# Editing an antibody Fv against a DUF6916 domain protein

The target is a DUF6916 domain-containing protein from Acaryochloris.

Target sequence: MRLAELTQSQFSDYLGDAFRIEGELEACLNLQLIEATHLSSGRHTKSNGQRPEPFALVFQGPQTSPLDQATYQLQHEHLGELPVFLVPIDQDEEGVYYEAIFN

Starting Fv, numbered sequentially along each chain: VH: QVQLVQSGGEVKKPGASVKVSCKASGYTSEYAAISWVRQAPGQGLEWMGWILPLNGETNYEQKFQGRVTMTTDTSTGTAYMELRSLTSDDTAVYYCARIRRLGIFVPPRGAFRVWGQGTTVTVSS VL: DIQLTQSPDSLAVSLGERATINCKSSQSLEEDDNGRQYLAWYQQKPGQPPKLLIYWVSKRRSGVPDRFSGSGSGTDFTLTISSLQAEDVAVYYCQQSYNDPATFGGGTKVDIK

The predicted pose of the binder on its target:
């Protein structure tokens, strides 16, 4: 499965990039990837033919269109279409923040 | 928008304790951490520790271990910092600050984006 | 613990001129492979709490004027004010906030020459 093959380093190359919610074409429906963090103590353990270490992503979206906790189809220029379960975790003057866990 | 409002200044004698409150208004998140930082007169900023309102988890700077207790009251959105066994070296402005939460399953880290107005604590005989 | 050393301790700059503040970390802040270096800059005026200007080395917080910029990597970081204004007279602090204890530089006082 494409999701099971994704690694933290693949996402860390795209920090700051927009991920568009499928079926939404307006800029206010874009999420920016702002964090990609390993969830294990083995930070130097990378994908060398082994299963990827679990990781978390944080996305930033607009305050005007807050998303509920759900799975969304995200589109990225290089990563293609991804089903991503988003959990809203915080909000400030710069946006609403969502966590996605990849195991 | 989040605002942090702290309790008023206090004058204490050596050996006493002080408890400073920090009330959040506006958006609140049970995941957001509250950090405490102090600044002695004419000095820089000194981190004291943080508390997570979600579960009450704390991490204290080593020099304050045993003297500091941080707590929260989630029903009022208020964080507290109590510093015991005060000496004149504890005279400072005490700030609470909020960190953007960047993951439920990672320790709180990141810049201190919202600060309280500060609480002056003066310890004198 | 990570110690941050700022230089200079103070500087005086003419209005409209460039002010440059340096921050040096006792350890590299790029050891984490999460793609971020948690180095921030704050401005503090007398009687006020610190105000966040820059985070992640170079990301300007929303509402901070374009004349403020951050740069650097590893152990050496810089805050630049490209055209000093009267309202920029303050003390500036760098901070690392990845590892506990979060630590601050000693501060740099910026004045008008």
């Amino acid at each position: 499965m494409r999701l099971a093959e994704l690694t933290q380093s693949q996402f860390s190359d795209y920090l700051g990039d927009a991920f568009r919610i499928e079926g939404e074409l307006e800029a206010c429906l874009n999420l920016q990837l702002i964090e990609a963090t390993h969830l294990s103590s083995g930070r130097h353990t990378k994908s060398n033919g082994q299963r990827p270490e679990p990781f978390a992503l944080v996305f930033q979206g607009p305050q005007t269109s807050p998303l509920d906790q759900a799975t969304y189809q995200l589109q990225h220029e290089h990563l293609g279409e991804l089903p991503v379960f988003l959990v809203p975790i915080d909000q400030d003057e710069e946006g609403v923040y969502y966590e996605a866990i990849f195991n | 928008q989040v605002q942090l409002v702290q309790s008023g200044g206090e004058v204490k004698k050596p050996g006493a304790s002080v408890k400073v409150s920090c009330k959040a208004s506006g958006y609140t998140s049970e995941y957001a951490a509250i950090s405490w930082v102090r600044q002695a007169p004419g000095q820089g900023l000194e981190w004291m520790g943080w508390i997570l309102p979600l579960n009450g988890e704390t991490n204290y700077e080593q020099k304050f271990q045993g003297r500091v207790t941080m707590t929260t009251d989630t029903s009022t959105g208020t964080a507290y910092m109590e510093l015991r066994s005060l000496t004149s070296d504890d005279t400072a402005v005490y700030y609470c600050a909020r960190i953007r939460r960047l993951g439920i399953f990672v320790p709180p880290r990141g810049a201190f984006r919202v600060w309280g107005q500060g609480t002056t604590v003066t310890v004198s005989s | 613990d990570i110690q941050l050393t700022q230089s200079p301790d103070s500087l005086a700059v003419s209005l409209g001129e460039r002010a440059t503040i340096n921050c040096k970390s006792s350890q590299s802040l790029e050891e984490d492979d999460n793609g971020r270096q948690y180095l921030a800059w704050y401005q503090q005026k007398p009687g006020q709490p610190p105000k966040l200007l820059i985070y992640w080395v170079s990301k300007r917080r929303s509402g901070v004027p374009d004349r403020f910029s951050g740069s650097g990597s590893g152990t050496d970081f810089t805050l630049t004010i490209s055209s000093l204004q009267a309202e920029d007279v303050a003390v500036y602090y760098c901070q690392q906030s990845y590892n506990d204890p979060a630590t601050f530089g000693g501060g740099t006082k910026v004045d008008i020459k």

All structures and outcomes here are computed predictions, not measurements.

## Trial 1

Is heavy-chain Ile99→Val with Gly103→Ser an upgrade on the starting design?

Prediction: Yes, an upgrade.

In CDR-H3, Gly103 only grazes the target, whereas serine's hydroxyl hydrogen-bonds to target Glu99. Ile99 brushes target Asp90, and valine makes no steady contact. The new bond is a plausible cause, though the edits are not separated. This variant becomes the current lead.

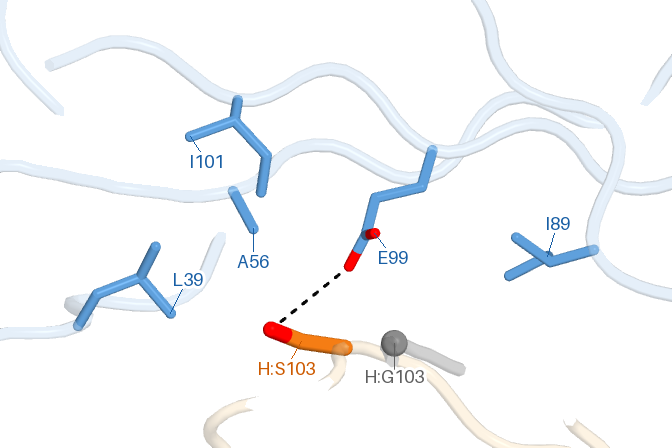
Heavy-chain Gly103→Ser near target Ile89 and Glu99, with the old side chain gray, the new one orange and target residues blue. The close-ups each come from a single predicted structure, whose polar contacts are dashed; only those that persist from model to model count as bonds in the text.

## Trial 2

What do heavy-chain Ala32→Pro and Leu102→Val, plus light-chain Tyr38→Arg, do to binding?

Prediction: They enhance it.

In CDR-L1, Arg38 replaces tyrosine's hydrogen bond to target Glu35 with a salt bridge. Pro32 rests against target Asp90, which alanine hardly reached, and Val102 touches target Thr37 as well as Glu35. Together these may outweigh heavy-chain Ser29's lost backbone bond to the target. All three edits carry forward.

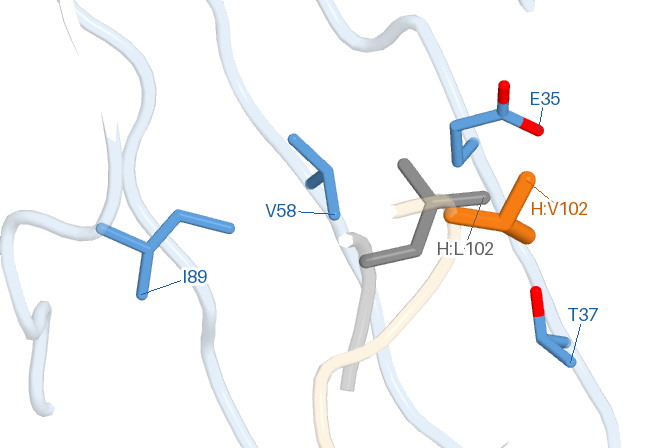
Heavy-chain Leu102→Val near target Glu35 and Thr37.

## Trial 3

Does heavy-chain Phe105→Leu with light-chain Glu31→Asp at least equal the current lead?

Prediction: Yes, it roughly matches it.

Leu105 keeps phenylalanine's contact with target Ile101 and adds Leu39, suggesting that this greasy patch accepts either hydrophobic side chain. Neither acid at light-chain 31 steadily touches the target. The current lead stays.

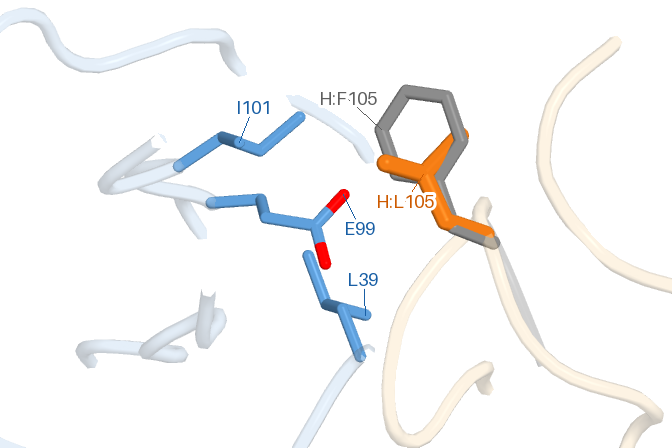
Heavy-chain Phe105→Leu near target Leu39 and Ile101.

## Trial 4

With light-chain Asn34→Ile and Tyr55→Arg, does the binder become less sticky?

Prediction: Yes, far less sticky.

Asn34 lies loosely against target Gln8, Ser12, Leu15 and Ala36, while framework Tyr55 hydrogen-bonds to target Glu94. Arginine might seem suited to that acid, but the variant has no reliable pose, so the cause is unclear.

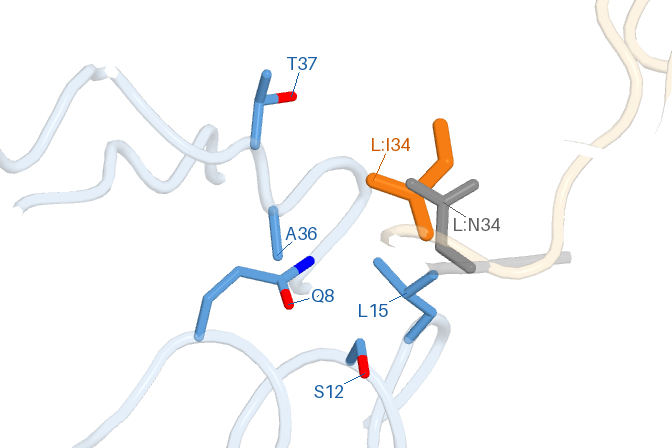
Light-chain Asn34→Ile near target Gln8, Ser12, Leu15 and Ala36.

## Trial 5

How do heavy-chain Arg100→Val and Ser103→Gln, with light-chain Arg38→Tyr, fare against the current lead?

Prediction: They fare far worse.

The model cannot place this variant confidently. In the current lead, Arg100 pairs with target Asp92 and hydrogen-bonds to Tyr97, Ser103 bonds to target Glu99, and Arg38 pairs with target Glu35. Removing positive charges from this acidic surface probably contributes.

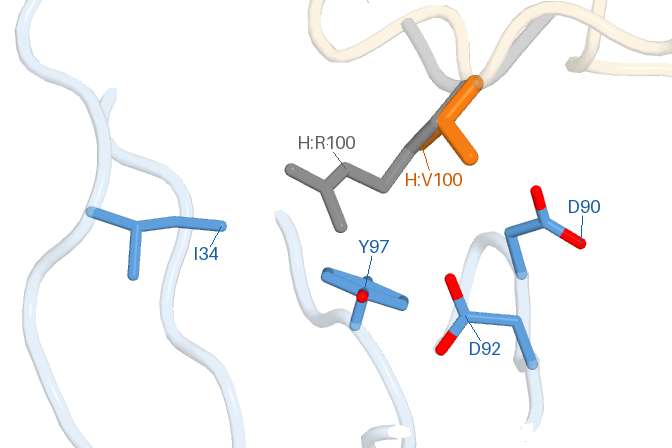
Heavy-chain Arg100→Val near target Asp90, Asp92 and Tyr97.

## Trial 6

Are heavy-chain Tyr27→Thr and Arg98→Ser, with light-chain Asp33→Val, an upgrade?

Prediction: No, a large downgrade.

No dependable pose emerges. The edits remove Tyr27's ring from target Asp90 and Gln91, along with the charges pairing Arg98 with target Asp90 and Asp33 with target Arg43. Any of these losses could matter.

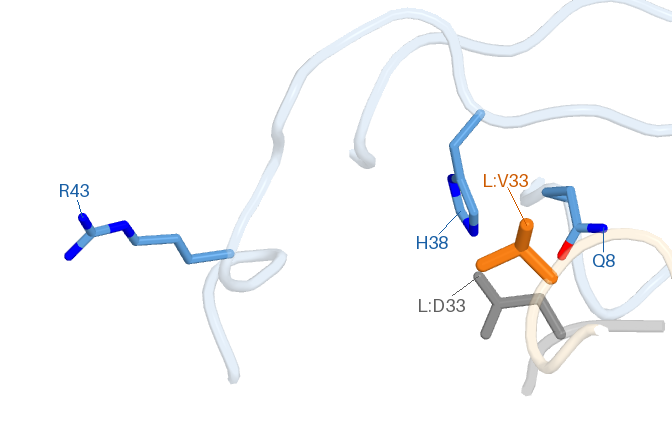
Light-chain Asp33→Val near target Gln8, His38 and Arg43.

## Trial 7

What is the binding consequence of heavy-chain Arg100→Leu, Ser103→Ile and Ile104→Pro?

Prediction: Greatly reduced binding.

Leu100 still touches target Asp90 but loses arginine's bonds to Asp92 and Tyr97. Ile103 trades the bond to target Glu99 for packing against Thr37, Ala56 and Val58. Pro104, lacking a backbone NH, loses isoleucine's bond to Glu99. The added hydrophobic contact apparently cannot repay these losses.

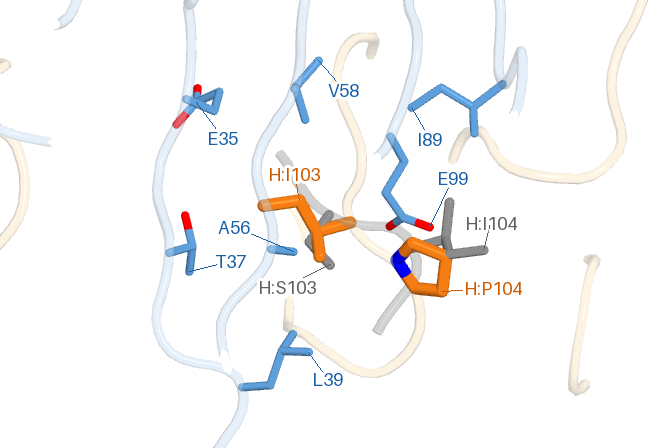
Heavy-chain Ser103→Ile and Ile104→Pro near target Thr37, Ala56, Val58 and Glu99.

## Trial 8

Does heavy-chain Tyr31→Ser with Ser103→Tyr clear the bar set by the current lead?

Prediction: No, it falls far short.

Serine removes the CDR-H1 ring lying against target Ile89, and tyrosine may crowd the site where Ser103 bonds to target Glu99. Without a trustworthy pose, both explanations are tentative.

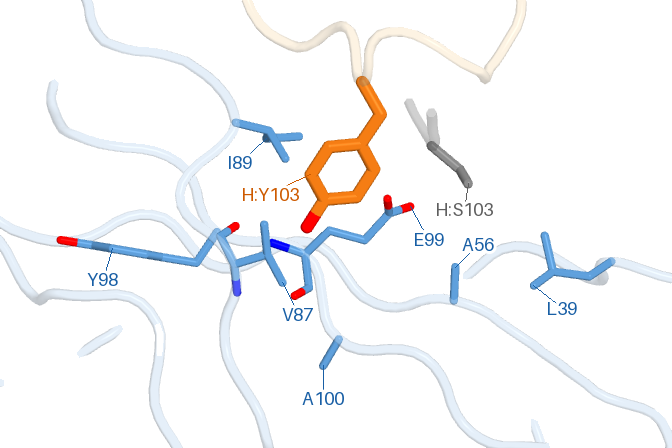
Heavy-chain Ser103→Tyr, laid onto the earlier design's pose, near target Ile89 and Glu99.

## Trial 9

With light-chain Glu31→Asp and Val57→Ala, does the binder become less sticky?

Prediction: No, it becomes stickier.

Neither position steadily touches the target, before or after. However, light-chain Asp33 gains contact with target Thr37 and a bond to the His38 backbone, and light-chain Asn34 bonds to target Glu35. CDR-L1 may be settling better through an indirect effect. Both edits join the current lead.

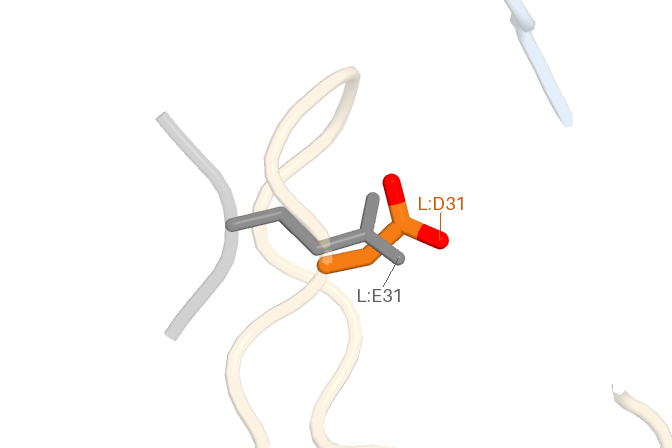
Light-chain Glu31→Asp, with no target residue close enough to draw.

## Trial 10

How does heavy-chain Tyr31→Phe with light-chain Arg38→Lys compare with the current lead?

Prediction: It fares far worse.

Phe31 loses tyrosine's contact with target Ile89, and Lys38 loses the salt bridge to target Glu35, perhaps because lysine is shorter. Heavy-chain Arg100 also lets go of target Asp90 and Asp92. Even conservative edits can apparently unsettle the wider interface.

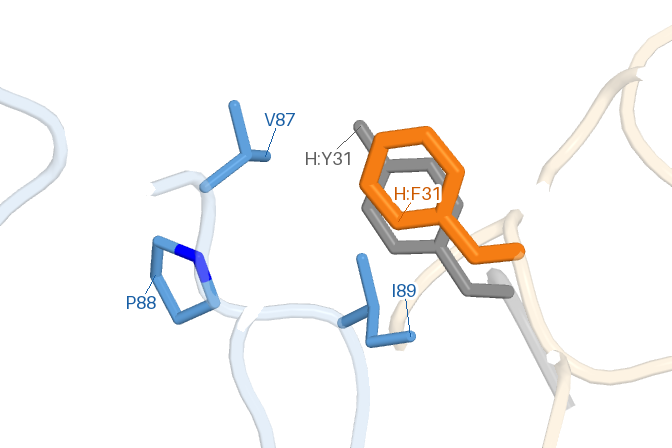
Heavy-chain Tyr31→Phe near target Val87, Pro88 and Ile89.

## Trial 11

Is heavy-chain Ser29→Arg, with light-chain Tyr55→Ala and Ser62→Asp, an upgrade?

Prediction: No, a steep downgrade.

Arg29 lies along target Pro88, Ile89 and Asp90, where serine made little contact. But Ala55 and Asp62 both give up side-chain hydrogen bonds to target Glu94, and Asp62 puts a negative charge beside it, probably causing repulsion. Heavy-chain Arg100 also loses target Asp92.

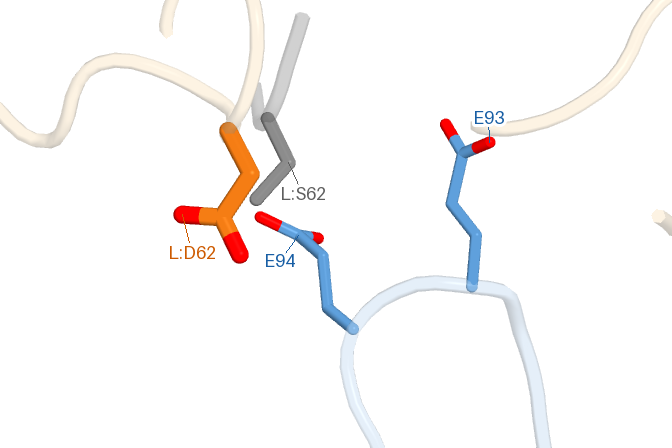
Light-chain Ser62→Asp near target Glu93 and Glu94.

## Trial 12

What happens to binding with heavy-chain Pro32→Leu and light-chain Ser62→Thr?

Prediction: It is reduced.

Leu32 still rests against target Asp90, and Thr62 keeps serine's bonds to target Glu94. The contacts do not explain the decline.

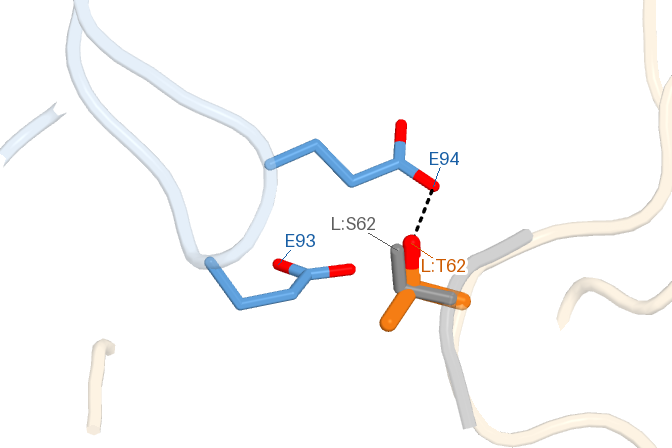
Light-chain Ser62→Thr near target Glu93 and Glu94.

## Trial 13

Does heavy-chain Val102→Leu with light-chain Asp33→Ser at least match the current lead?

Prediction: No, it falls short.

Leu102 touches target Glu35 as valine does. Ser33 keeps aspartate's backbone-mediated bonds but stops packing against target His38. Elsewhere, heavy-chain Ile104 leaves target Ile89 and heavy-chain Arg113 leaves target Glu93, suggesting a looser fit.

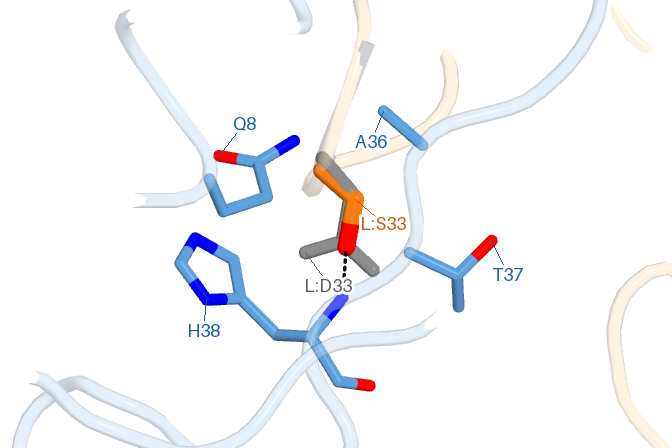
Light-chain Asp33→Ser near target Gln8, Thr37 and His38.

## Trial 14

Do heavy-chain Arg98→Lys and light-chain Arg38→Lys make the binder less sticky?

Prediction: Yes, much less sticky.

Lys98 preserves the salt bridge to target Asp90, but Lys38 again misses target Glu35. Heavy-chain Tyr27 and Tyr31 lose their packing, although heavy-chain Arg100 gains contacts. Charge alone seems insufficient at light-chain 38, though that edit is never tested singly.

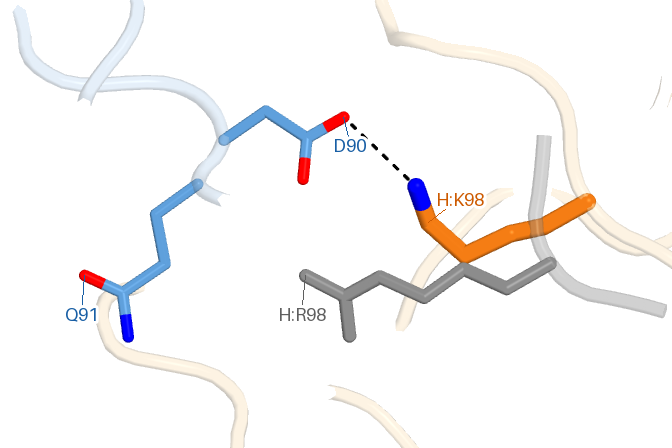
Heavy-chain Arg98→Lys near target Asp90 and Gln91.

## Trial 15

How do heavy-chain Ser103→Gly and Ile104→Gly, with light-chain Asn34→Asp, fare against the current lead?

Prediction: They fare much worse.

Gly103 bonds to target Glu99 through its backbone, but Gly104 loses isoleucine's hold on target Ile89 and Glu99. Asp34 replaces a hydrogen bond to target Glu35 with a like-charge encounter. Heavy-chain Arg100 shifts from target Asp92 to Glu35. A floppier loop and repulsion may both contribute.

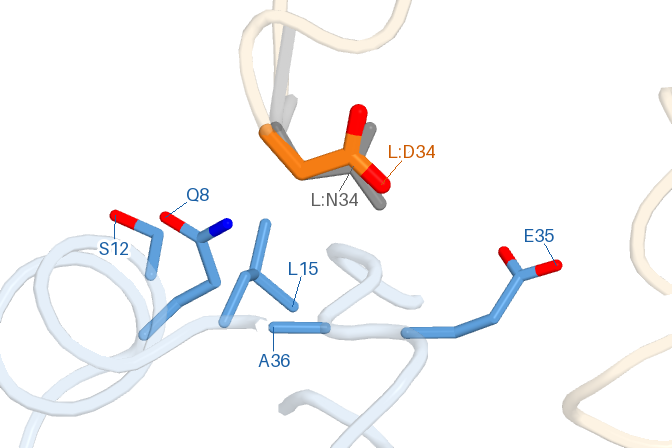
Light-chain Asn34→Asp near target Leu15, Glu35 and Ala36.

## Trial 16

Is heavy-chain Tyr31→Phe, with light-chain Asp33→Ser and Tyr55→Phe, an upgrade?

Prediction: No, a large downgrade.

Here Phe31 keeps its contact with target Ile89, while Ser33 again stops packing against target His38. Phe55 lacks the hydroxyl that bonds to target Glu94 and only grazes it, a plausible contributor.

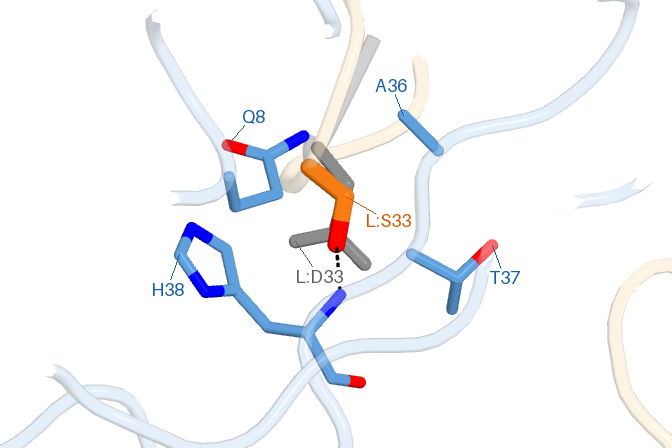
Light-chain Asp33→Ser near target Gln8, Thr37 and His38.

## What this target wants

The best design comes from trial 9 and is predicted to bind far better than the start. It carries heavy-chain Ala32→Pro, Ile99→Val, Leu102→Val and Gly103→Ser, plus light-chain Glu31→Asp, Tyr38→Arg and Val57→Ala.

Final sequence: VH: QVQLVQSGGEVKKPGASVKVSCKASGYTSEYPAISWVRQAPGQGLEWMGWILPLNGETNYEQKFQGRVTMTTDTSTGTAYMELRSLTSDDTAVYYCARVRRVSIFVPPRGAFRVWGQGTTVTVSS VL: DIQLTQSPDSLAVSLGERATINCKSSQSLEDDDNGRQRLAWYQQKPGQPPKLLIYWASKRRSGVPDRFSGSGSGTDFTLTISSLQAEDVAVYYCQQSYNDPATFGGGTKVDIK

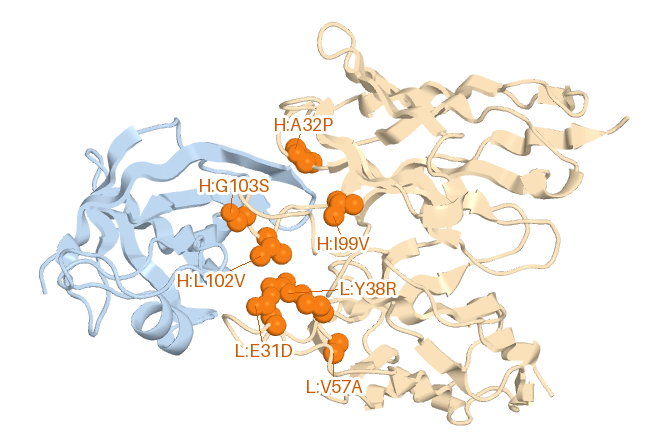
The whole final complex, with the target pale blue, the binder pale orange and side chains that differ from the start as orange spheres.

The predictions favor arginines facing the target's acids: heavy-chain 98, 100 and 113 and light-chain 61 along Asp90 to Glu94, and light-chain 38 at Glu35. They favor hydrogen-bonding side chains too, with heavy-chain Ser103 at target Glu99, light-chain Asn34 at target Glu35, and light-chain Tyr55 and Ser62 at target Glu94.

For packing, they favor heavy-chain Tyr31 and Ile104 against target Ile89, heavy-chain Tyr27 and Pro32 against target Asp90, and light-chain Asp33 beside target His38. Heavy-chain 105 appears to accept phenylalanine or leucine against target Ile101.

Because every trial combines edits, the cautions are inferences. The predictions argue against removing the arginines, using lysine at light-chain 38, placing acids beside target Glu35 or Glu94, enlarging heavy-chain 103, or putting glycine or proline at heavy-chain 104.